A run of glycines gives an antibody no side chains to grip, only backbone. That was the problem posed by this site on the bacterial sulfur carrier protein ThiS, where a glycine-rich tail ended in phenylalanine and leucine and led out from a strand surface that mixed hydrophobic and charged residues.

Target sequence: MISLEVNGKAVQLEGPTPLLAYIEQLGVNPRTVAVEHNGEILERTAYASITLRDGDRVEIVRMVGGGGFL

Starting antibody Fv: VH: QVQLVQSGAEVKKPGASVKVSCKASGYNFRDSFIHWVRQAPGQGLEWMGYILIRIGLKEYNQKFKDRVTMTRDTSTSTVYMELSSLRSEDTAVYYCARGDTDNPDKNYWGQGTLVTVSS VL: DVVMTQSPLSLPVTLGQPASISCRSSQSLLDDDGDNYLHWFQQRPGQSPRRLIYKGSNRSSGVPDRFSGSGSGTDFTLKISRVEAEDVGVYYCSQNVNSQSTFGGGTKVEIK

Modelled complex:
């Protein structure tokens, strides 16, 4: 079990979880989200190299389309 | 009730900078994008960029990327747009507008700020 | 850049009659998720814009059902089934299929 903070809320996962797998478990297209991991805004090309681990703080925000939705 | 209240009209000389504020109230400020859109006199709408409030992510229209800066102050629920190296072509009404990633019905616009650039 | 072309530029209408506005994009606005990232805005004289339609055909809250959006890919239409005096203004389409949003040039709706 790992414990992390997602969007300001406590979340428990069975173990280290690839970021892309977690986003898809949320039911959203990874192309449509912006991610800040441990204080750093990630480029989309970096999502595949990130694994969520115990004690992480992550913000996952839906973008809608290719950018912000007006 | 949701409001976006912008700072007052400005008159600037070419080469100066302008910073327009947009104060939000009546909703959770962190859960939104704030877009900036301008409209020159008698012209259409032109998208300038947005800031995603929660993480401070910014995306600028490439036309303005070297001259525009968008910032937020979460303690005052205020977004700022600064445009530098002003030209007469930058004379326009500047709008801030709220978008939302998870609720498409949350679209609100500020009242607009007239910026006049003249010698 | 995705170029958004509206027609007509000016649309004189008779009260109570239908009106139709076209928006064409230089590339498809249909995303992998099956949604069209095309939106419609209204700007009444002297007012800020407001969104009418999002994702091609969805009415924003508080928008009368006389407004409807249709189309897919590159060709989109906004219809007003029965024009009212309050519908005078300029209508814009916009896209956000990529990170560089763009607006159409606008269609001015006037009462004859």
């Amino acid at each position: 079990m790992i414990s992390l903070e997602v969007n300001g809320k406590a979340v428990q996962l069975e173990g280290p979880t690839p970021l892309l797998a977690y986003i898809e478990q949320l039911g959203v297209n990874p192309r449509t989200v912006a991610v800040e991991h441990n204080g750093e805004i990630l480029e989309r090309t970096a999502y595949a190299s990130i694994t969520l681990r115990d004690g992480d703080r992550v913000e996952i925000v839906r973008m809608v389309g290719g950018g912000g939705f007006l | 009730q949701v409001q976006l209240v912008q700072s007052g009209a400005e008159v600037k000389k070419p080469g100066a900078s302008v910073k327009v504020s947009c104060k939000a109230s009546g909703y959770n400020f962190r859960d939104s994008f704030i877009h900036w859109v301008r409209q020159a006199p008698g012209q259409g709408l032109e998208w300038m960029g947005y800031i995603l409030i929660r993480i401070g992510l910014k995306e600028y229209n490439q036309k303005f990327k070297d001259r525009v800066t968008m910032t937020r102050d979460t303690s005052t629920s205020t977004v700022y747009m600064e445009l530098s190296s002003l030209r007469s072509e930058d004379t326009a009404v500047y709008y801030c507008a709220r978008g939302d990633t998870d609720n498409p019905d949350k679209n609100y616009w500020g009242q607009g700020t007239l910026v006049t650039v003249s010698s | 850049d995705v170029v958004m072309t509206q027609s007509p530029l000016s649309l004189p209408v008779t009260l109570g009659q239908p009106a139709s506005i076209s928006c064409r994009s230089s590339q498809s606005l249909l995303d992998d998720d099956g949604d069209n990232y095309l939106h419609w805005f209204q700007q009444r004289p002297g007012q800020s814009p407001r969104r009418l339609i999002y994702k091609g055909s969805n009415r924003s809250s508080g928008v009368p059902d006389r407004f409807s959006g249709s189309g897919s890919g590159t060709d989109f239409t906004l219809k007003i089934s029965r024009v009212e005096a309050e519908d005078v203004g300029v209508y814009y389409c916009s896209q956000n299929v990529n990170s560089q949003s763009t607006f159409g040039g606008g269609t001015k709706v006037e009462i004859k």

All structures here were computed, as was every verdict on whether a mutation helped, hurt or left binding alone; nothing was measured. Numbering runs sequentially along each chain. Antibody residues carry VH or VL, and residues without either belong to the target.

In the starting model, VH CDR-H2 covered Glu36, Ile41, Glu59 and Val61, with VH Arg54 forming a salt bridge to Glu59. The tail lay between the domains. VH Phe33, VH Tyr50, VL Tyr37 and VL Asn96 flanked the stretch from Met63 to Gly68, while Phe69 and Leu70 reached framework residues.

Round 1 combined VH T101S with VL S99T, and predicted affinity rose. In CDR-H3, VH Ser101 lay against Arg62 as the threonine had, and in CDR-L3, VL Thr99 only grazed Gly66, like the serine before it. One side chain lost a methyl group and the other gained one, but the contacts did not explain the benefit. Both mutations were carried forward.

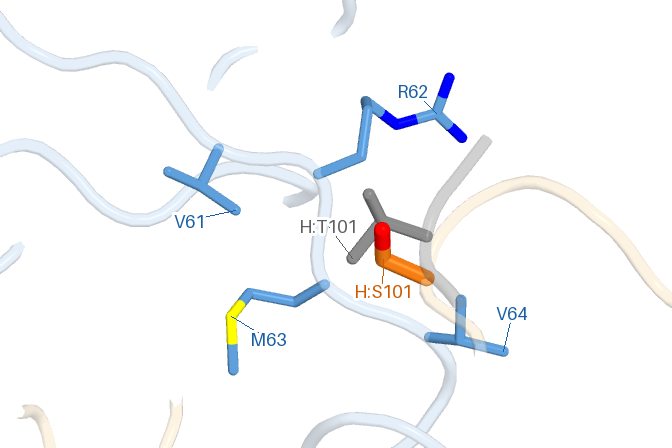
VH T101S beside target Val61, Arg62, Met63 and Val64, with the old side chain in gray, the new one in orange and target residues in blue. In every panel, a dashed line is a polar contact in that particular model; the text counts only contacts that most of the models share.

In round 2, VH I55F and VL Y37A reduced predicted binding. The phenylalanine in CDR-H2 kept the isoleucine's contacts with Glu36, Ile41 and Glu59 and added Ala34, Val35 and Val61. In CDR-L1, alanine lost the tyrosine's hold on Val64 and Gly65. The wider contact, even with a new salt bridge from VL Asp33 to Arg62, did not make the pair worthwhile, though neither mutation could be blamed separately.

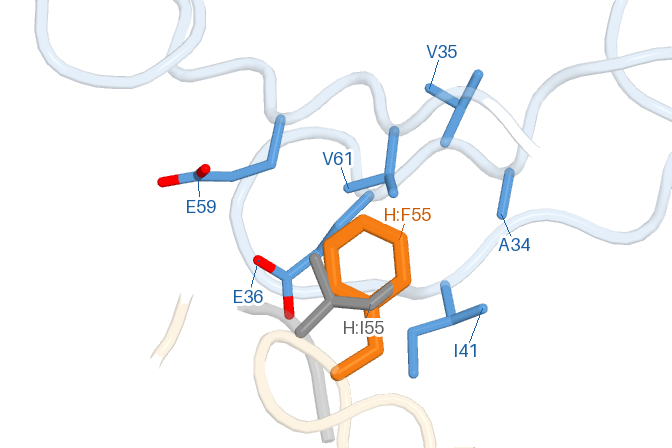
VH I55F with target Ala34, Val35, Glu36, Ile41, Glu59 and Val61.

Round 3 introduced VH F33D and VH Y50N, and the modelled interface deteriorated sharply. VH Phe33 in CDR-H1 had covered Met63, Gly67 and Gly68, and VH Tyr50 in CDR-H2 had rested on Gly67. The mutant could not be placed reliably, so its contacts were unknown. Flat rings can lie close against glycine backbone, a fit that small polar groups probably could not reproduce.

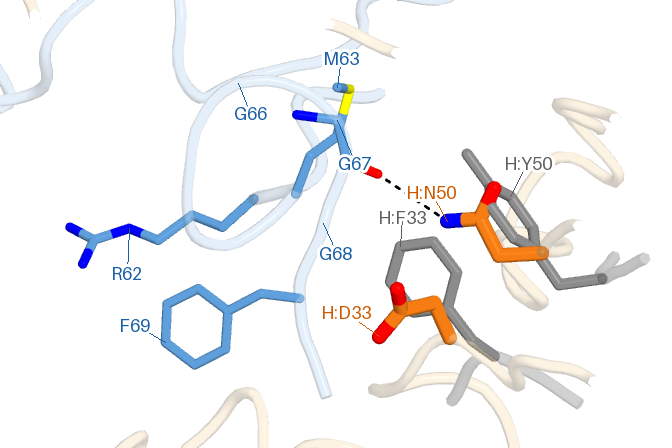
VH F33D and VH Y50N near target Arg62, Met63 and Gly66 through Phe69.

With VH L52F and VL D32W in round 4, predicted affinity fell steeply. VH Phe52 in CDR-H2 still met Val61, while the tryptophan in CDR-L1 traded a faint contact with Arg31 for packing on Val28 and Asn29. The pose shifted, parting VH Phe33 from Met63 and VH Tyr50 from Gly67, and breaking a salt bridge that the best design so far made between VH Arg30 and Glu59. New contacts formed elsewhere, but the added bulk seemed to have displaced more useful ones.

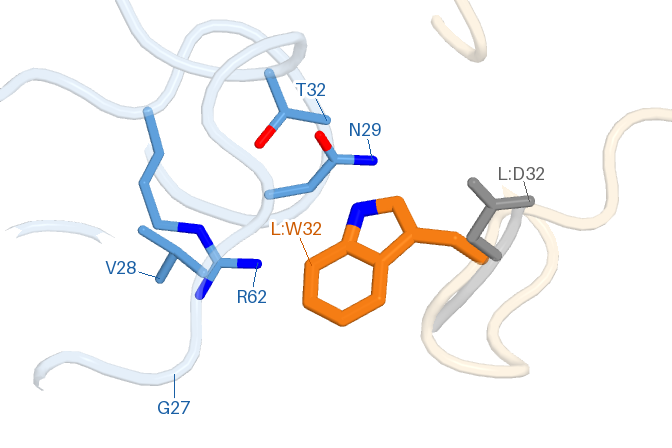
VL D32W with target Gly27, Val28, Asn29, Thr32 and Arg62, the old binder overlaid on the new pose.

Round 5 tested VH Y50L alone, and predicted binding was greatly reduced. The tyrosine had lain on Gly67, whereas leucine found no stable partner. VH Leu57 reached Met63, but the VH Arg30 salt bridge and the contact of VL Tyr37 with Val64 disappeared. Hydrophobicity was apparently not enough here, and the tyrosine's reach, flat face or hydroxyl mattered.

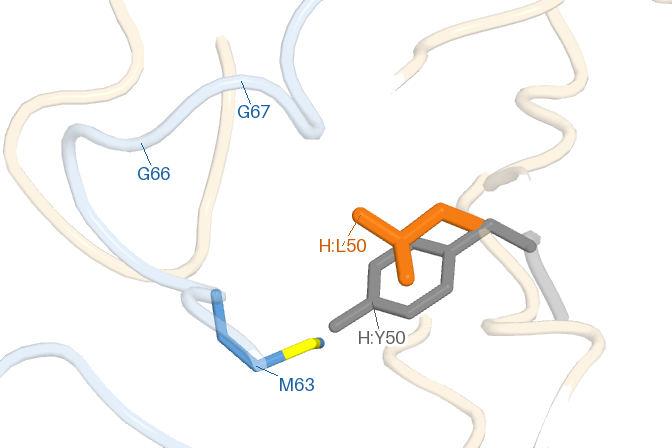
VH Y50L beside target Met63, Gly66 and Gly67.

VL S101Y, in round 6, left predicted binding essentially unchanged. This CDR-L3 serine had made no lasting contact, while tyrosine reached Leu70 and hydrogen-bonded to the Gly68 backbone. The new interactions looked suitable but brought no net gain, and the mutation was not kept.

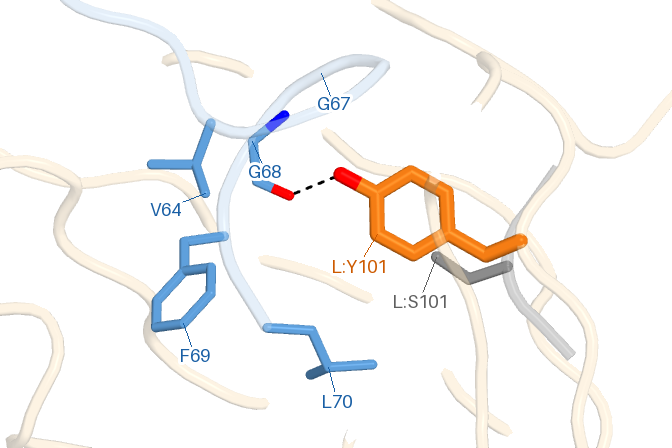
VL S101Y with target Val64 and Gly67 through Leu70.

Round 7 paired VH H35Q with VH R54M, and predicted affinity fell. Glutamine in CDR-H1 preserved the histidine's packing on Gly68 and Leu70 and added a hydrogen bond to the Gly68 backbone. Methionine still lay on Glu59 and Val61 but could not form the arginine's salt bridge. The missing charge was a plausible cause, although it was not tested separately, and VL Arg51 also left Phe69.

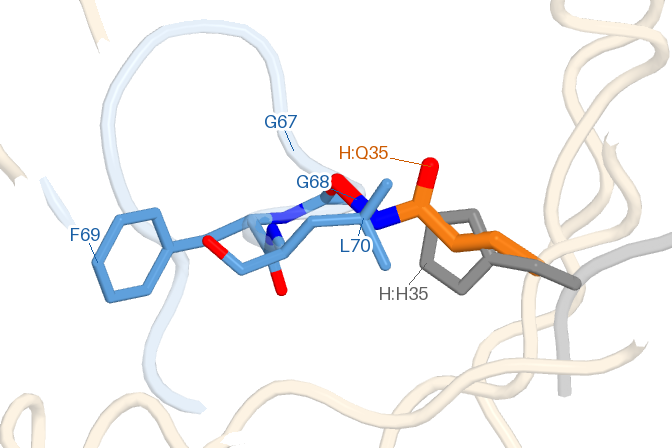
VH H35Q next to target Gly67, Gly68, Phe69 and Leu70.

After VH D100N and VL Y37S in round 8, the modelled interface deteriorated. VH position 100 in CDR-H3 only brushed Phe69, whether charged or neutral. VL Ser37 gave up Val64 and scarcely reached Gly65, and both the VH Arg30 salt bridge and the VL Arg51 contact with Phe69 were lost. Thinner cover over the tail may have contributed.

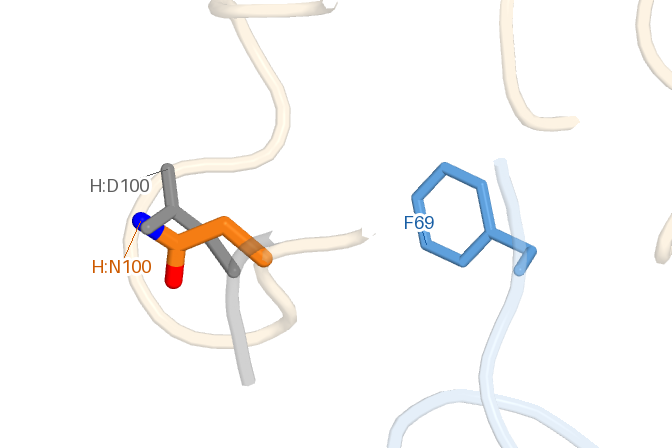
VH D100N beside target Phe69.

Round 9 brought VH G99S and VH N107Y into CDR-H3, and predicted affinity held level. Both original residues had been at the edge of contact. Serine now hydrogen-bonded to the Phe69 backbone and tyrosine packed against Leu70. Any benefit may have been offset by the cost of fitting larger side chains, and neither was retained.

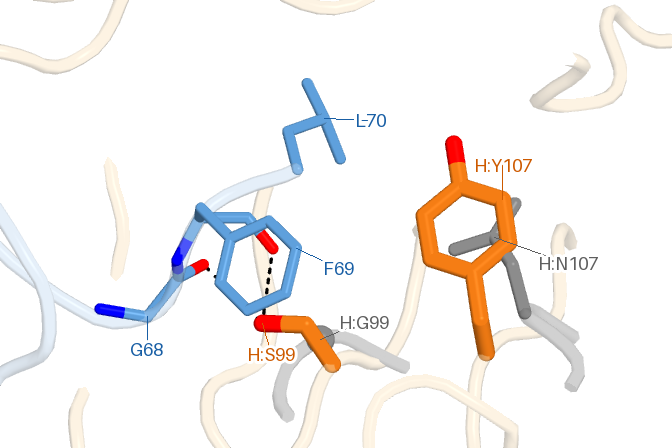
VH G99S and VH N107Y around target Gly68, Phe69 and Leu70.

In round 10, VH H35V and VL H39I lowered predicted affinity. VH Val35 kept Leu70 but lost Gly68. VL Ile39, in CDR-L1, lost the histidine's contact with Phe69 and only skimmed Leu70. VL Asn96 gained Gly65, while the VH Arg30 salt bridge broke. Although the tail ended in hydrophobic residues, the flat, polar histidines seemed to line its pocket better than this branched aliphatic pair.

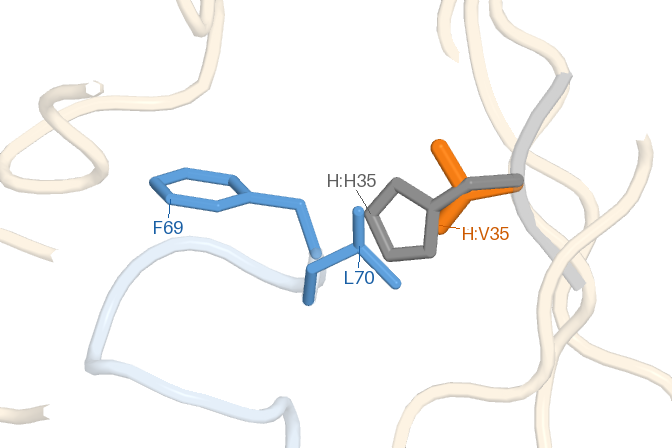
VH H35V with target Phe69 and Leu70, the old binder superposed on the new pose.

Round 11 made VH F33Y and VH L52R, and the modelled interface deteriorated badly. VH Tyr33 stayed on Gly67 and Gly68 but lost Met63. VH Arg52 kept Val61 and formed a salt bridge to Glu59, as VH Arg30 lost its own. The pose moved, adding contacts along the glycines but pulling VH Arg54 off Val61 and VH Ile55 off Ile41. The added polarity probably suited the hydrophobic patch around Val61 and Met63 poorly.

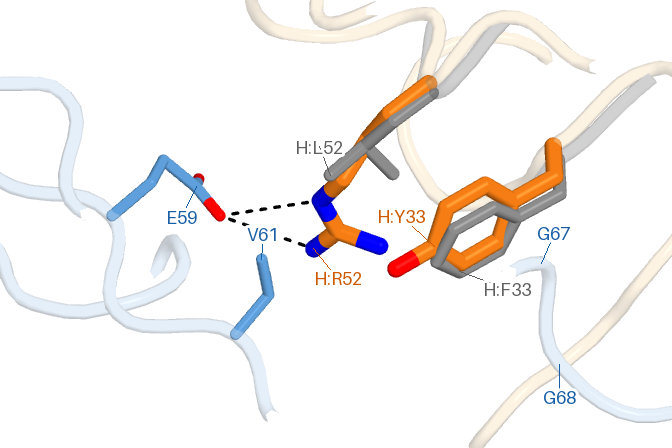
VH F33Y and VH L52R with target Glu59, Val61, Gly67 and Gly68, the old binder laid over the new pose.

For VL Y37T in round 12, predicted binding was about the same. Threonine lost Val64 and barely reached Gly65, and VL Arg51 left Phe69. However, VL Asp31 and VL Asn96 gained hydrogen bonds to the backbone of Gly65 and Gly67, respectively, which may have compensated. The ring thus appeared dispensable, though the best design so far remained that of round 1.

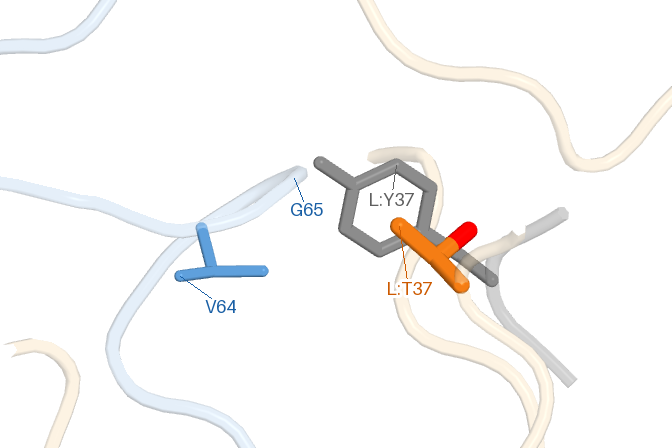
VL Y37T beside target Val64 and Gly65.

Round 13 combined VH N107D with VL D32S, and predicted binding was reduced. VH position 107 stayed at the fringe of Leu70, and the faint contact of VL position 32 moved from Arg31 to Asn29. Packing on Met63 and Leu70 increased elsewhere, but VL Asn96 lost its hydrogen bond to the Val64 backbone and VL Arg51 lost Phe69. Those indirect losses, or removing an acid near Arg31, might have accounted for the result.

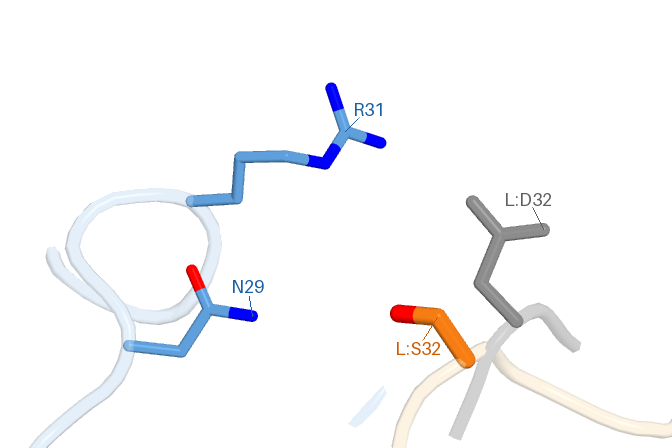
VL D32S near target Asn29 and Arg31.

With VH L57I and VL Y54K in round 14, predicted affinity dropped. The CDR-H2 isoleucine still touched Ile41 and the framework lysine still touched Phe69, but neighboring VH Ile55 lost Ile41. A flexible, charged lysine may be a poorer partner for phenylalanine than a tyrosine ring, though the altered CDR-H2 packing could equally have been responsible.

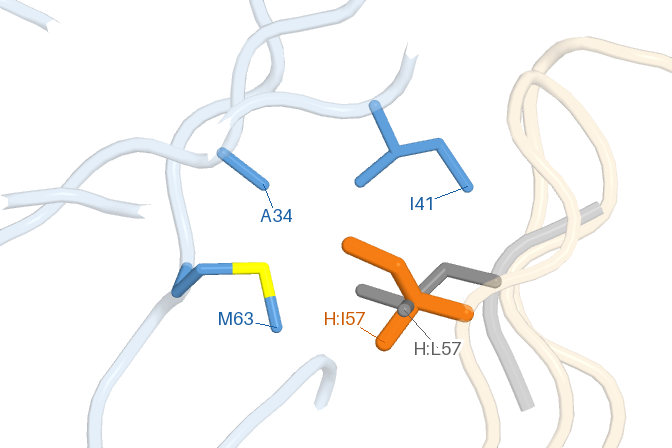
VH L57I with target Ala34, Ile41 and Met63.

In round 15, VH I55V and VL Y37F made the modelled interface worse. Valine, one carbon shorter, kept Glu36 and Glu59 but no longer reached Ile41. Phenylalanine preserved the tyrosine's contacts with Val64 and Gly65. The lost hydrophobic contact was the more visible cause, although a role for the missing hydroxyl was not excluded.

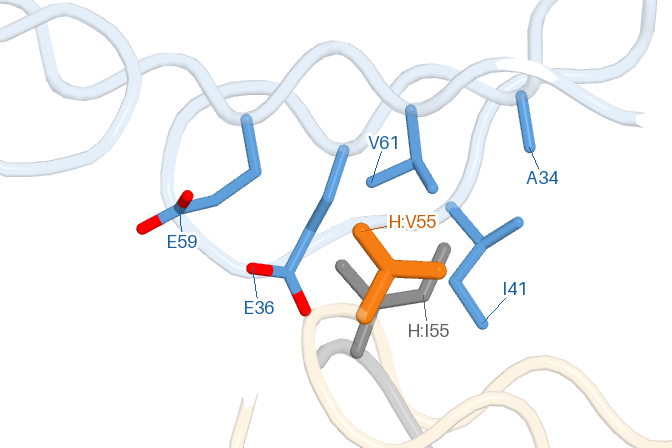
VH I55V among target Ala34, Glu36, Ile41, Glu59 and Val61.

Round 16 lengthened a CDR-H3 acid with VH D102E, and predicted affinity hardly moved. Like aspartate, glutamate made only marginal contact with Arg62. The extra reach produced no salt bridge, and the mutation was set aside.

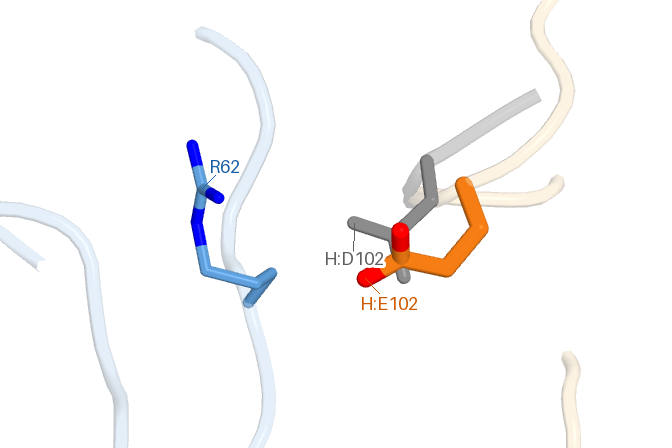
VH D102E beside target Arg62.

In round 17, VL Y37L improved predicted binding. Leucine touched Val64 and Gly65 more lightly than tyrosine had, while VH Tyr50 gained Gly66 and VL Arg51 lost Phe69. A medium-sized hydrophobic side chain may have let the tail settle toward VH while still giving it some cover. That would fit the neutral result with threonine and the declines in pairs containing alanine, serine or phenylalanine. This became the best design so far.

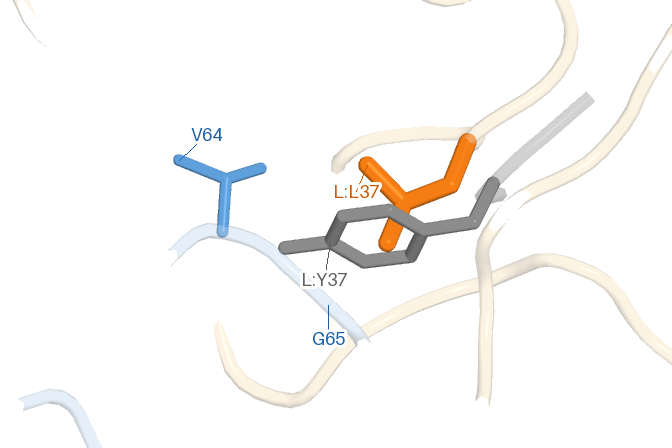
VL Y37L next to target Val64 and Gly65.

Round 18 added VH L52I and VL S101Y, and predicted affinity rose. Isoleucine kept Val61 and also reached Met63. Where serine had made no lasting contact, VL Tyr101 packed on Gly66 and Leu70 and hydrogen-bonded to the backbone of Gly67 and Gly68. Elsewhere, VH Phe33 gained Val61, VH Val37 gained Leu70 and VH Arg54 gained Asn7. The tyrosine had been neutral in round 6, so the gain could have come from the isoleucine, the new VL Leu37 background or their combination. Both mutations were kept.

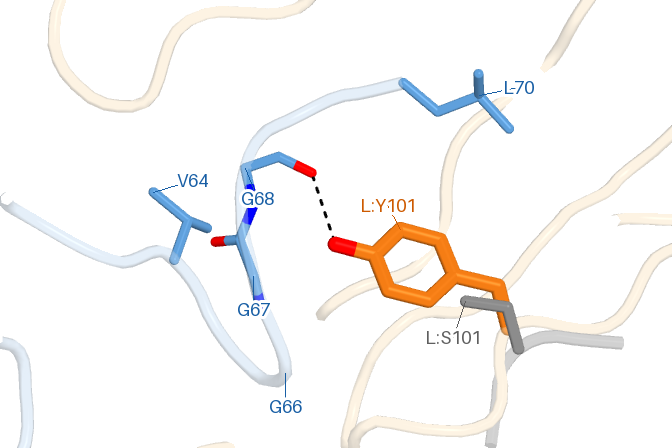
VL S101Y with target Val64, Gly66, Gly67, Gly68 and Leu70.

That design was the best overall, carrying VH L52I and T101S with VL Y37L, S99T and S101Y. Its predicted binding was far better than the starting design's, although confidence in the modelled interface was only moderate.

Final design: VH: QVQLVQSGAEVKKPGASVKVSCKASGYNFRDSFIHWVRQAPGQGLEWMGYIIIRIGLKEYNQKFKDRVTMTRDTSTSTVYMELSSLRSEDTAVYYCARGDSDNPDKNYWGQGTLVTVSS VL: DVVMTQSPLSLPVTLGQPASISCRSSQSLLDDDGDNLLHWFQQRPGQSPRRLIYKGSNRSSGVPDRFSGSGSGTDFTLKISRVEAEDVGVYYCSQNVNTQYTFGGGTKVEIK

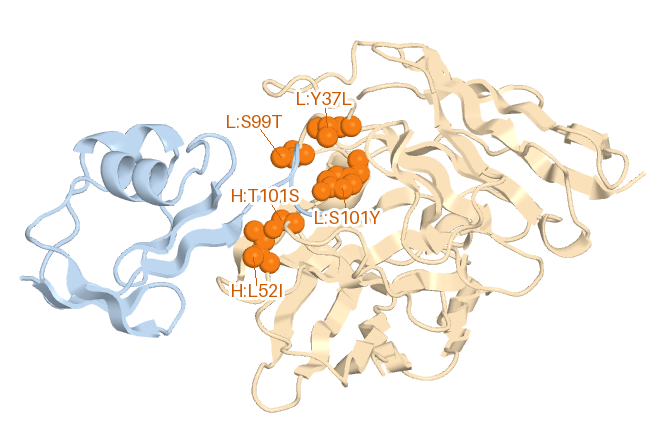
The whole final complex, with the target in pale blue, the binder in pale orange and side chains that differ from the start as orange spheres.

Along the glycines, the predictions favored aromatic faces and backbone hydrogen bonds. VH Tyr50 had the clearest individual support, working alongside VH Phe33, VL Asn96 and VL Tyr101, while VL position 37 did best with leucine. Around Phe69 and Leu70, they favored keeping the ring-rich pocket of VH His35, VH Trp109, VL His39, VL Phe41 and VL Tyr54. On the strand surface, the preferred design used aliphatic side chains at VH positions 52, 55 and 57 to cover Val61, Met63 and Ile41. Complementary charges bordered the site, with VH Arg30 and VH Arg54 on Glu59, VH Asp102 on Arg62 and VL Asp32 on Arg31.

The predictions argued against replacing VH Tyr50 with leucine and, on evidence from paired mutations only, against making VH position 33 polar, putting a bulky or charged residue at VH position 52, resizing VH Ile55, neutralizing VH Arg54 or making the pocket histidines aliphatic. Extra contacts did not reliably raise predicted affinity, and the favored designs held the tail and the strand surface together without shifting the pose.